# Side-chain variants of a minibinder against a YokE-like PH domain protein

The starting design is a 65-residue helical minibinder, modelled with its N-terminal loop and first helix lying against a YokE-like PH domain-containing protein from Amycolatopsis. All structures and binding effects described here come from computation, not measurement.

Target sequence: MPMPANARERCREFLEDGEVIQYLIPGISLYVDGVRTRAAFFIVVTDRAITVLYGGRFRRYSPKAVYDRVSRRTEIGPVEVHPSLGPVLSFARLHLEIDEEYVSAVRAANLEGAHDLPPDPLPDL

Starting design: NLVKGFDYSDPEDTFIVGAIAARLSPRERRRFIREVVRSMRRRGYSEEQVRRLVREIREFVRRRQ

This is the structural model for those sequences.
Amino acid sequence: MPMPANARERCREFLEDGEVIQYLIPGISLYVDGVRTRAAFFIVVTDRAITVLYGGRFRRYSPKAVYDRVSRRTEIGPVEVHPSLGPVLSFARLHLEIDEEYVSAVRAANLEGAHDLPPDPLPDL
Amino acid sequence: NLVKGFDYSDPEDTFIVGAIAARLSPRERRRFIREVVRSMRRRGYSEEQVRRLVREIREFVRRRQ
């Protein structure tokens, strides 16, 4: 899906003050917690954590809640390319259709997370 | 957890609230439910709507145990 207008700024409302977004990956779910459900999600990779935000129904993309928040060192994936669906990302009990342009962002986030940071504690919820 | 813009009458939003609650520890879940209830009351939902949603969340969580 295309990146919604103002998505970066709206996602910041769910992050800590001064938290720096490194990658923002939008997607549409195939499954949420094992249930076939089509909804928008944002994977927000920052200098402190990876935060998954629930973004509502198709065509009404606005971050509504923290769905999950995990260590920056957590691997995002795998990404599997399906003939009819394109790239599908598995993460945080979600299966998300993502546009091909975000596959390199997933790879970059994983590489940087593996090399650079001590584990962060989970943020207060 | 920050909760914004939910429509607690929308089945998709209520399913997501349940899915979030099911992944939390019991202490975190109680805190999350308080925040949901506070949000509902601030936005003018009736007490019946609040009780119904809390019951649905708890039933959702119970089925996952």
């Amino acid at each position: 899906m295309p990146m919604p207008a103002n998505a970066r700024e709206r996602c910041r409302e769910f992050l800590e003050d001064g938290e720096v977004i490194q990658y923002l990956i939008p997607g549409i779910s195939l499954y949420v917690d094992g249930v076939r459900t089509r909804a928008a999600f944002f994977i927000v990779v920052t200098d402190r954590a990876i935060t998954v935000l629930y973004g509502g129904r198709f065509r009404r993309y606005s971050p509504k809640a923290v769905y999950d928040r995990v260590s920056r060192r957590t691997e995002i994936g795998p990404v599997e390319v399906h003939p009819s669906l394109g790239p599908v990302l598995s993460f945080a009990r979600l299966h998300l259709e993502i546009d091909e342009e975000y596959v390199s962002a997933v790879r970059a986030a994983n590489l940087e997370g593996a090399h650079d940071l001590p584990p962060d504690p989970l943020p207060d919820l | 957890n920050l909760v914004k813009g939910f429509d607690y009458s929308d089945p998709e939003d209520t399913f997501i609230v349940g899915a979030i609650a099911a992944r939390l520890s019991p202490r975190e879940r109680r805190r999350f439910i308080r925040e949901v209830v506070r949000s509902m009351r601030r936005r003018g939902y009736s007490e019946e709507q609040v009780r119904r949603l809390v019951r649905e969340i708890r039933e959702f969580v119970r089925r996952r145990q």

In the binder's loop, L2 and K4 rest on target F14, and F6 lies against target Y54, K64 and A65. From helix 1, F15, I16 and I20 cover a nonpolar surface formed by target V32, V35, Y54 and Y67. Binder K4, D10, D13, R23 and R64 form salt bridges with target E13, R57, K64, D68 and D33, respectively.

All changes are in the binder. Each variant is built from and compared with the parent, the best design up to that point.

## F to Q at position 6

Changing F to Q at position 6 is expected to hurt binding. The parent's ring lies against target Y54, K64 and A65, whereas the variant cannot be placed reliably on the target. A polar amide may suit this patch poorly.

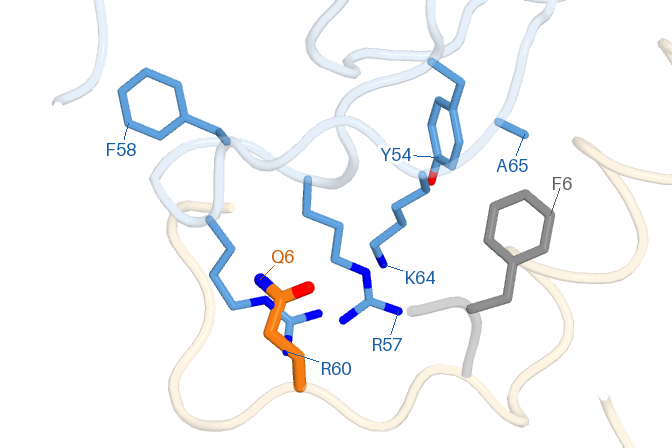
F to Q at position 6, overlaid on the parent's pose, with the old side chain in gray, the new one in orange and target residues including Y54, K64 and A65 in blue. Each close-up shows one of several predicted models, with close polar atoms joined by dashes; some don't hold up in repeat predictions, and the text doesn't count them.

## R to Y at position 31

With R to Y at position 31, predicted binding is about the same, and the parent stays. Neither side chain at this helix 2 site engages the target steadily, although binder F15 picks up a contact with target T37.

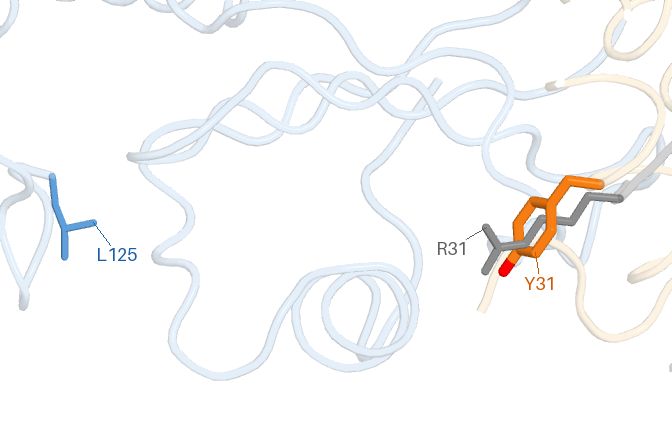
R to Y at position 31, with target L125.

## D to I at position 13

The variant with D to I at position 13 is expected to be a weaker binder. The aspartate hydrogen-bonds to target Y54 and pairs with target K64. Isoleucine can do neither, which may be why the variant's placement is uncertain.

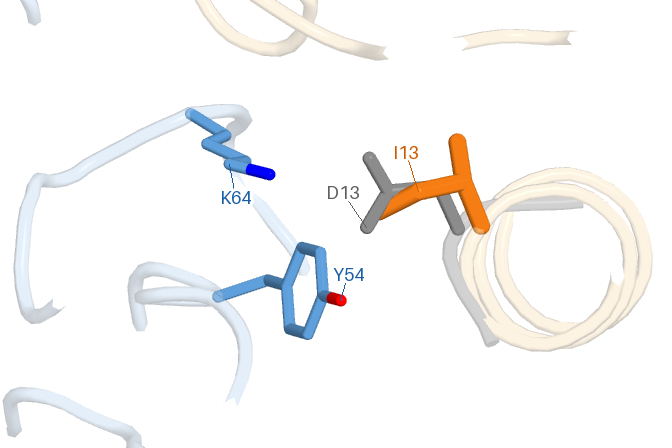
D to I at position 13, overlaid on the parent's pose, with target Y54 and K64.

## R to E at position 23

R to E at position 23 is expected to hurt. The arginine lies on target Y67 and forms a salt bridge with target D68, while the variant has no dependable binding arrangement. Glutamate would bring a negative charge toward that aspartate, a likely source of repulsion.

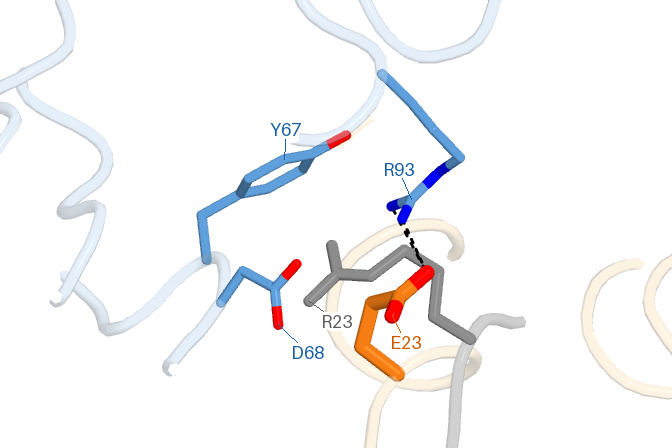
R to E at position 23, with target Y67, D68 and R93.

## L to I at position 2

L to I at position 2 is expected to make little difference and is not kept. Both isomers touch target F14, so this loop contact seems tolerant of either branching pattern.

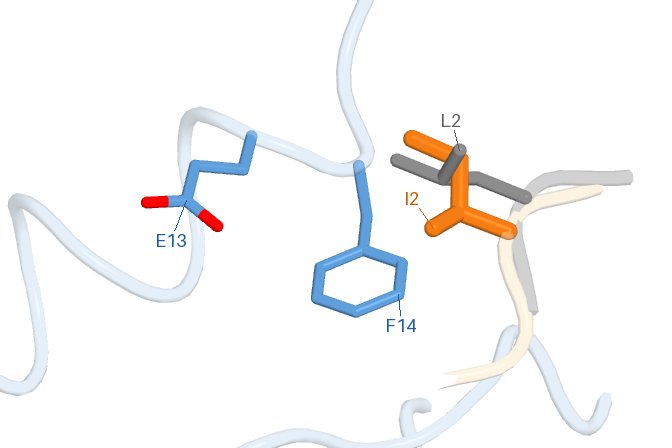
L to I at position 2, with target E13 and F14.

## K to R at position 4

Changing K to R at position 4 leaves expected binding essentially level, and lysine stays. Arginine retains the contact with target F14 and the backbone hydrogen bond with target K64. It loses the salt bridge to target E13, suggesting that this particular pairing is dispensable.

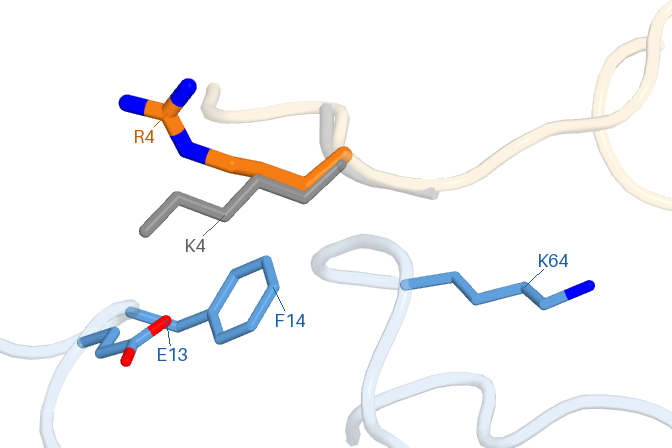
K to R at position 4, with target E13, F14 and K64.

## E to L at position 12

E to L at position 12 is expected to give a much stronger binder, and this variant becomes the parent. Glutamate only grazes target T37, R38 and R57, whereas leucine settles against target A39, Y54 and R57. Burying more nonpolar surface plausibly explains the gain.

Elsewhere, binder F15 reaches target T37 and binder R64 hydrogen-bonds to the backbone of target D33. Binder K4 loses its backbone bond with target K64, and binder R23 its packing against target Y67.

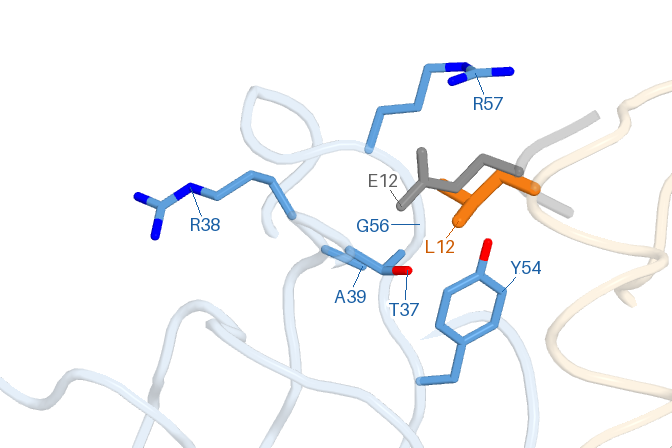
E to L at position 12, with target T37, R38, A39, Y54 and R57.

## I to L at position 16, I to F at position 20 and R to N at position 23

Together, I to L at position 16, I to F at position 20 and R to N at position 23 are expected to hurt greatly. In the parent, all three residues meet target Y67, with binder I16 also touching target V32 and Y54, and binder R23 pairing with target D68. No reliable complex emerges for the variant. Altered shape and lost charge could both contribute, but their effects cannot be separated.

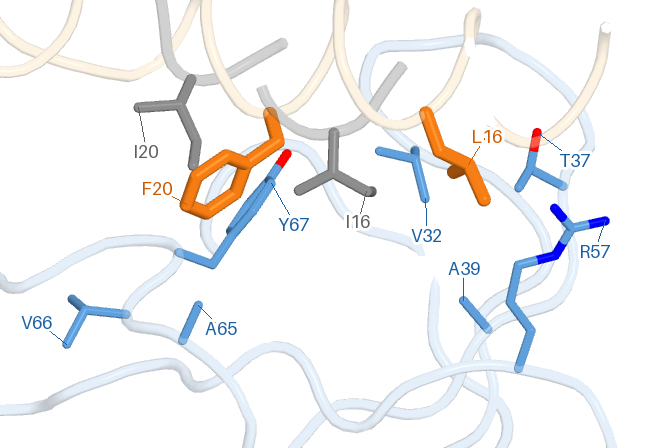
I to L at position 16 and I to F at position 20, with target residues including V32 and Y67.

## F to V at position 6

F to V at position 6 is expected to help and is carried forward. The ring's contacts with target Y54 and A65 give way to a valine contact with target K64. Binder N1 gains a hydrogen bond to the backbone of target E13 and touches target F14, while binder K4 packs against target E13. Since glutamine fares poorly here, a compact nonpolar residue may be what lets the loop settle.

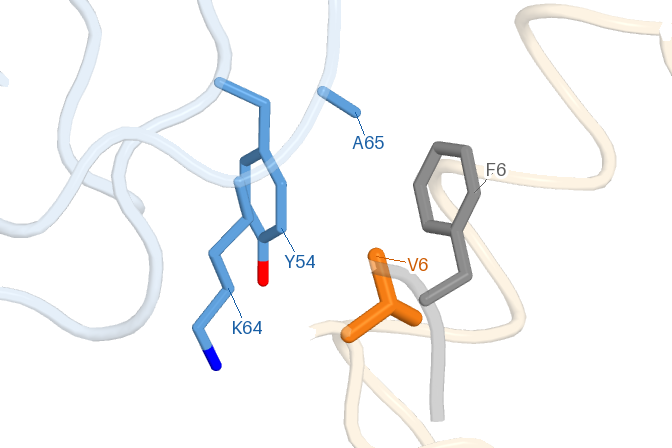
F to V at position 6, with target Y54, K64 and A65.

## N to W at position 1, V to Y at position 3 and R to F at position 23

A weaker binder is expected from combining N to W at position 1, V to Y at position 3 and R to F at position 23. Tryptophan loses the hydrogen bonds to target E13 and only brushes target F14. Tyrosine makes firmer contact with target A65, but phenylalanine gives up target Y67 and D68, keeping only target R93. Binder K4 and V6 also disengage from target K64. The lost polar bonds may outweigh the added aromatic surface, though no single change can be blamed.

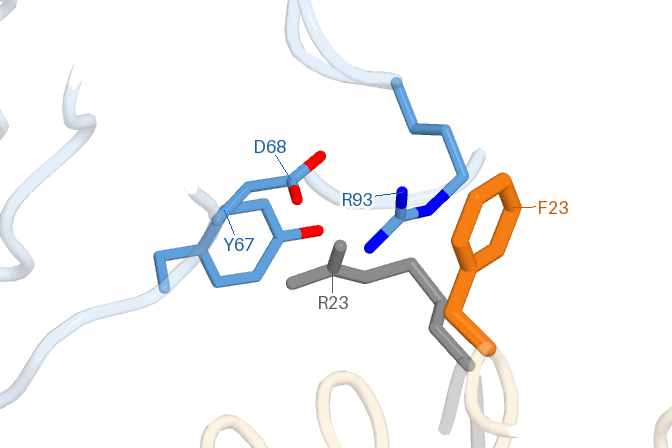
R to F at position 23, with target Y67, D68 and R93.

## K to F at position 4

Changing K to F at position 4 is expected to weaken binding. The ring still touches target E13 and F14 but offers no charge for the glutamate. The backbone bond with target K64 passes to binder G5, and binder N1 loses contacts with target E13 and F14, suggesting a shifted loop.

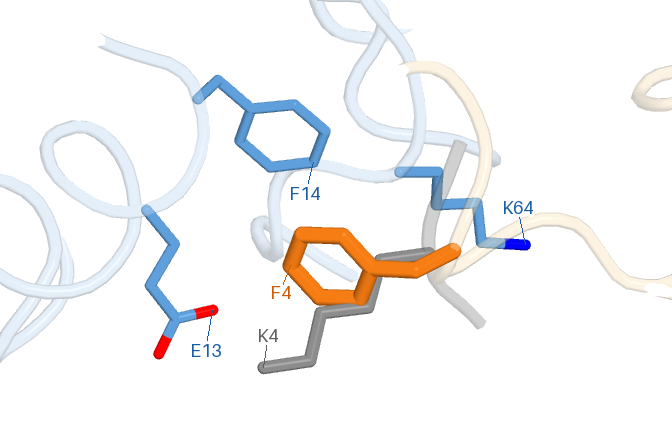
K to F at position 4, with target E13, F14 and K64.

## D to I at position 10

With D to I at position 10, the design is expected to be a far weaker binder. The aspartate forms a salt bridge with target R57, and the variant has no well-defined position on the target. Leaving that arginine without its partner is a plausible cost.

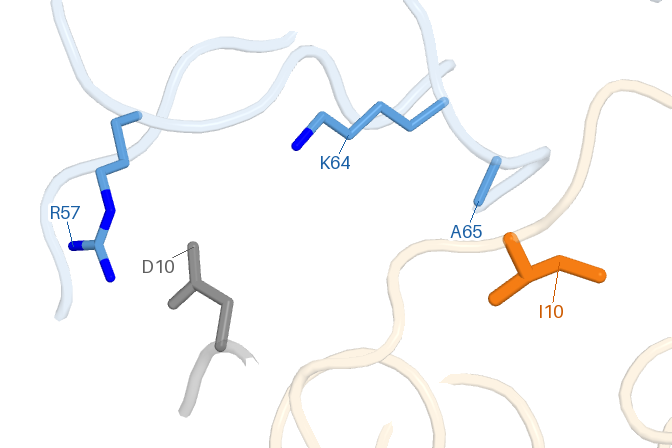
D to I at position 10, overlaid on the parent's pose, with target R57, K64 and A65.

## D to K at position 10

D to K at position 10 is expected to hurt. The bridge to target R57 disappears, and lysine finds no lasting partner. Binder N1 and K4 lose some packing, although binder R23 gains a hydrogen bond to target Y67. Both replacements at position 10 point to a preference for negative charge.

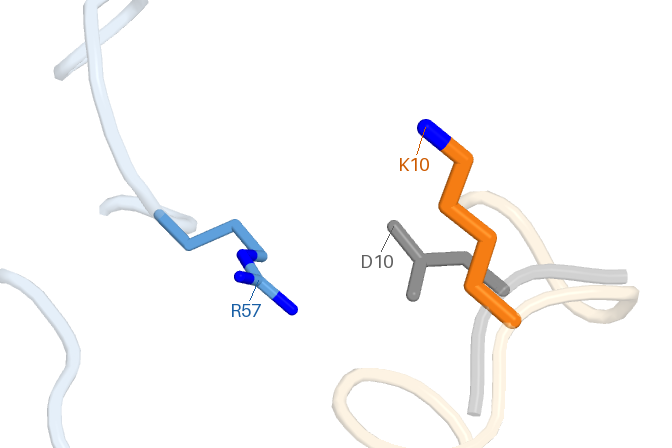
D to K at position 10, with target R57.

## I to L at position 20

I to L at position 20 is expected to hurt severely. Both isomers rest on target Y67, while the distant binder N1 loses contacts with target E13 and F14. These contacts do not explain so large an effect, though isoleucine's exact shape may matter.

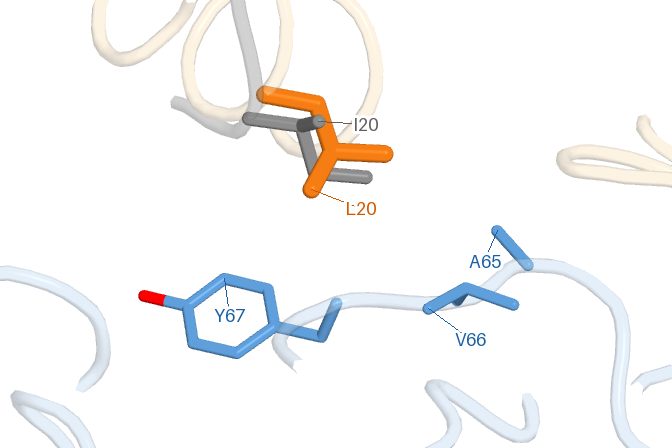
I to L at position 20, with target A65, V66 and Y67.

## A to V at position 19, R to Q at position 43 and R to H at position 64

The variant combining A to V at position 19, R to Q at position 43 and R to H at position 64 is expected to be a stronger binder and becomes the parent. Alanine scarcely reaches the target, whereas valine fits against target V32, D33 and Y67. Histidine replaces the salt bridge to target D33 with a hydrogen bond, and position 43 has no consistent contact before or after. Binder R23 gains a hydrogen bond to target Y67, and binder L12 loses touch with target Y54. Fuller packing at position 19 could explain the gain, but no variant isolates it.

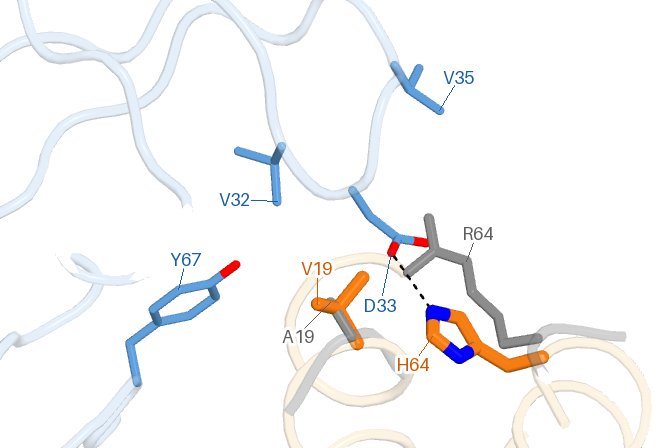
A to V at position 19 and R to H at position 64, with target V32, D33, V35 and Y67.

## K to E at position 4

Weaker binding is expected from K to E at position 4. The contact with target F14 and the backbone bond with target K64 survive, but the salt bridge to target E13 does not. Among other shifts, binder N1 leaves target F14 and binder V19 leaves target V32. With arginine tolerated and phenylalanine disfavored, the site appears to prefer positive charge.

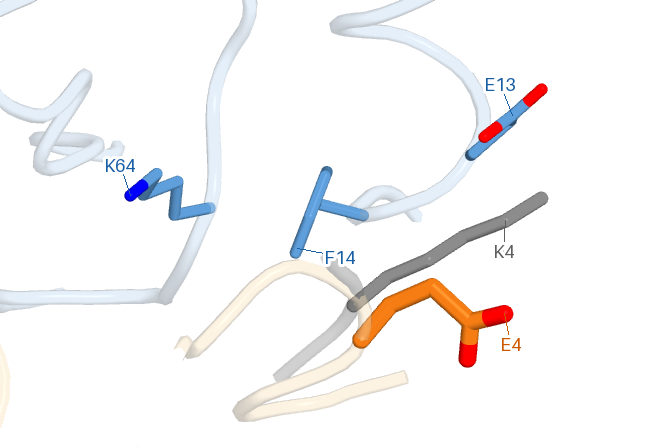
K to E at position 4, with target E13, F14 and K64.

## D to L at position 13

D to L at position 13 is expected to give a much weaker binder. Leucine cannot reproduce the aspartate's polar bonds with target Y54 and K64, and the variant's docking is unresolved. As with isoleucine, nonpolar bulk seems a poor substitute for the carboxylate.

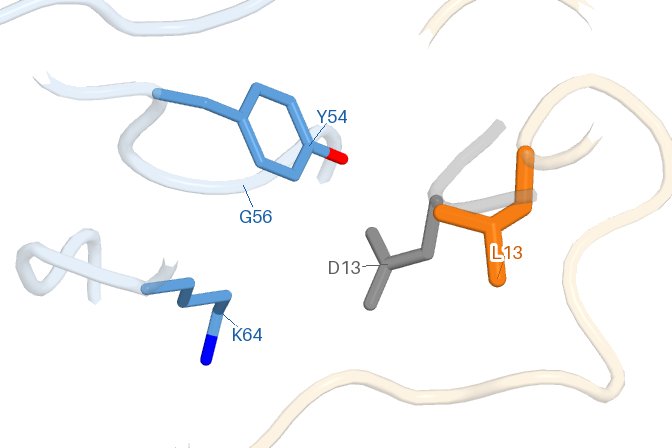
D to L at position 13, with target Y54, G56 and K64.

## N to Q at position 1

N to Q at position 1 is expected to be roughly neutral and is not kept. Glutamine still hydrogen-bonds to the backbone of target E13 and touches target F14, although the bond between the two backbones is lost.

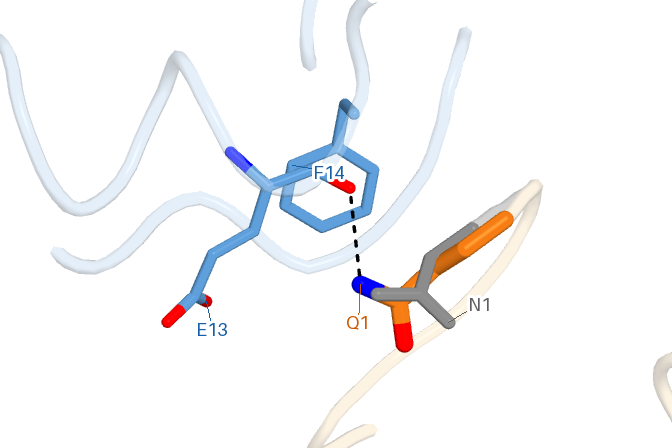
N to Q at position 1, with target E13 and F14.

## I to Y at position 16, R to F at position 23 and H to N at position 64

Combining I to Y at position 16, R to F at position 23 and H to N at position 64 is expected to hurt greatly. The variant cannot be positioned with confidence. Tyrosine may crowd the space among target V32, Y54 and Y67, phenylalanine cannot pair with target D68, and asparagine may not preserve the bond to target D33. Each change's share is unknown.

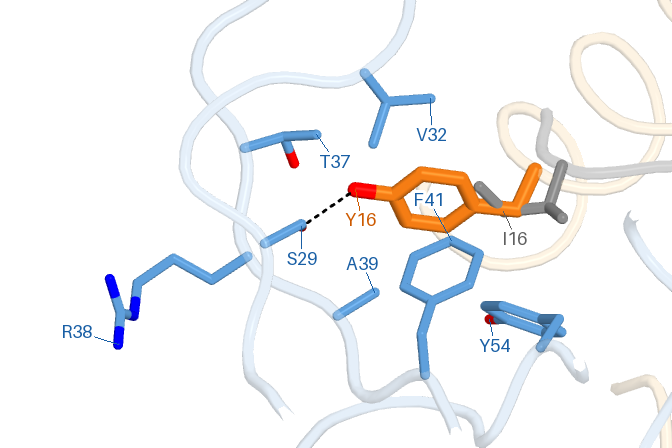
I to Y at position 16, with target residues including V32, A39, F41 and Y54.

## The final design and what the target favors

The best design carries F to V at position 6, E to L at position 12, A to V at position 19, R to Q at position 43 and R to H at position 64. It is expected to be a much stronger binder than the starting design.

Final design: NLVKGVDYSDPLDTFIVGVIAARLSPRERRRFIREVVRSMRRQGYSEEQVRRLVREIREFVRRHQ

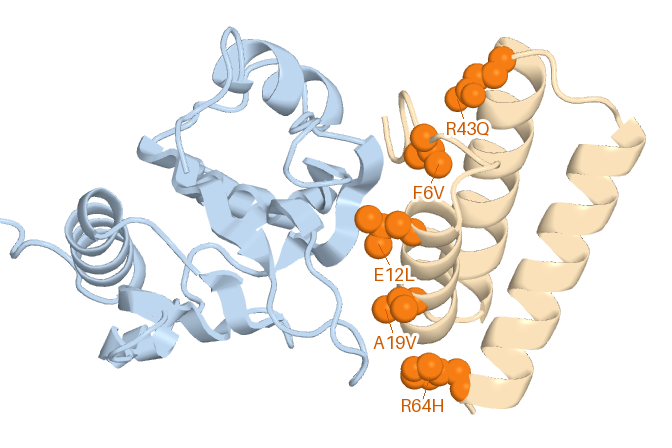
The final complex, with the target in pale blue, the binder in pale orange and side chains that differ from the start as orange spheres.

The predictions favor a nonpolar face on helix 1, with binder L12, F15, I16, V19 and I20 covering target V32, V35, A39, Y54 and Y67. Leucine is strongly preferred to glutamate at position 12, and isoleucine to leucine at position 20. Support for binder I16 and V19, and for H64 beside target D33, comes only from combined changes, and binder F15 is untested.

Around that face, the predictions favor complementary charges: aspartate at position 10 for target R57, aspartate at 13 for target Y54 and K64, arginine at 23 for target D68, and lysine or arginine at 4 near target E13. The loop does best with a small nonpolar residue at position 6 and accepts conservative changes at 1 and 2. The changes to avoid are glutamine at position 6, charge reversal at 4, 10 or 23, and hydrophobic replacement of the charged residues at 4, 10 or 13.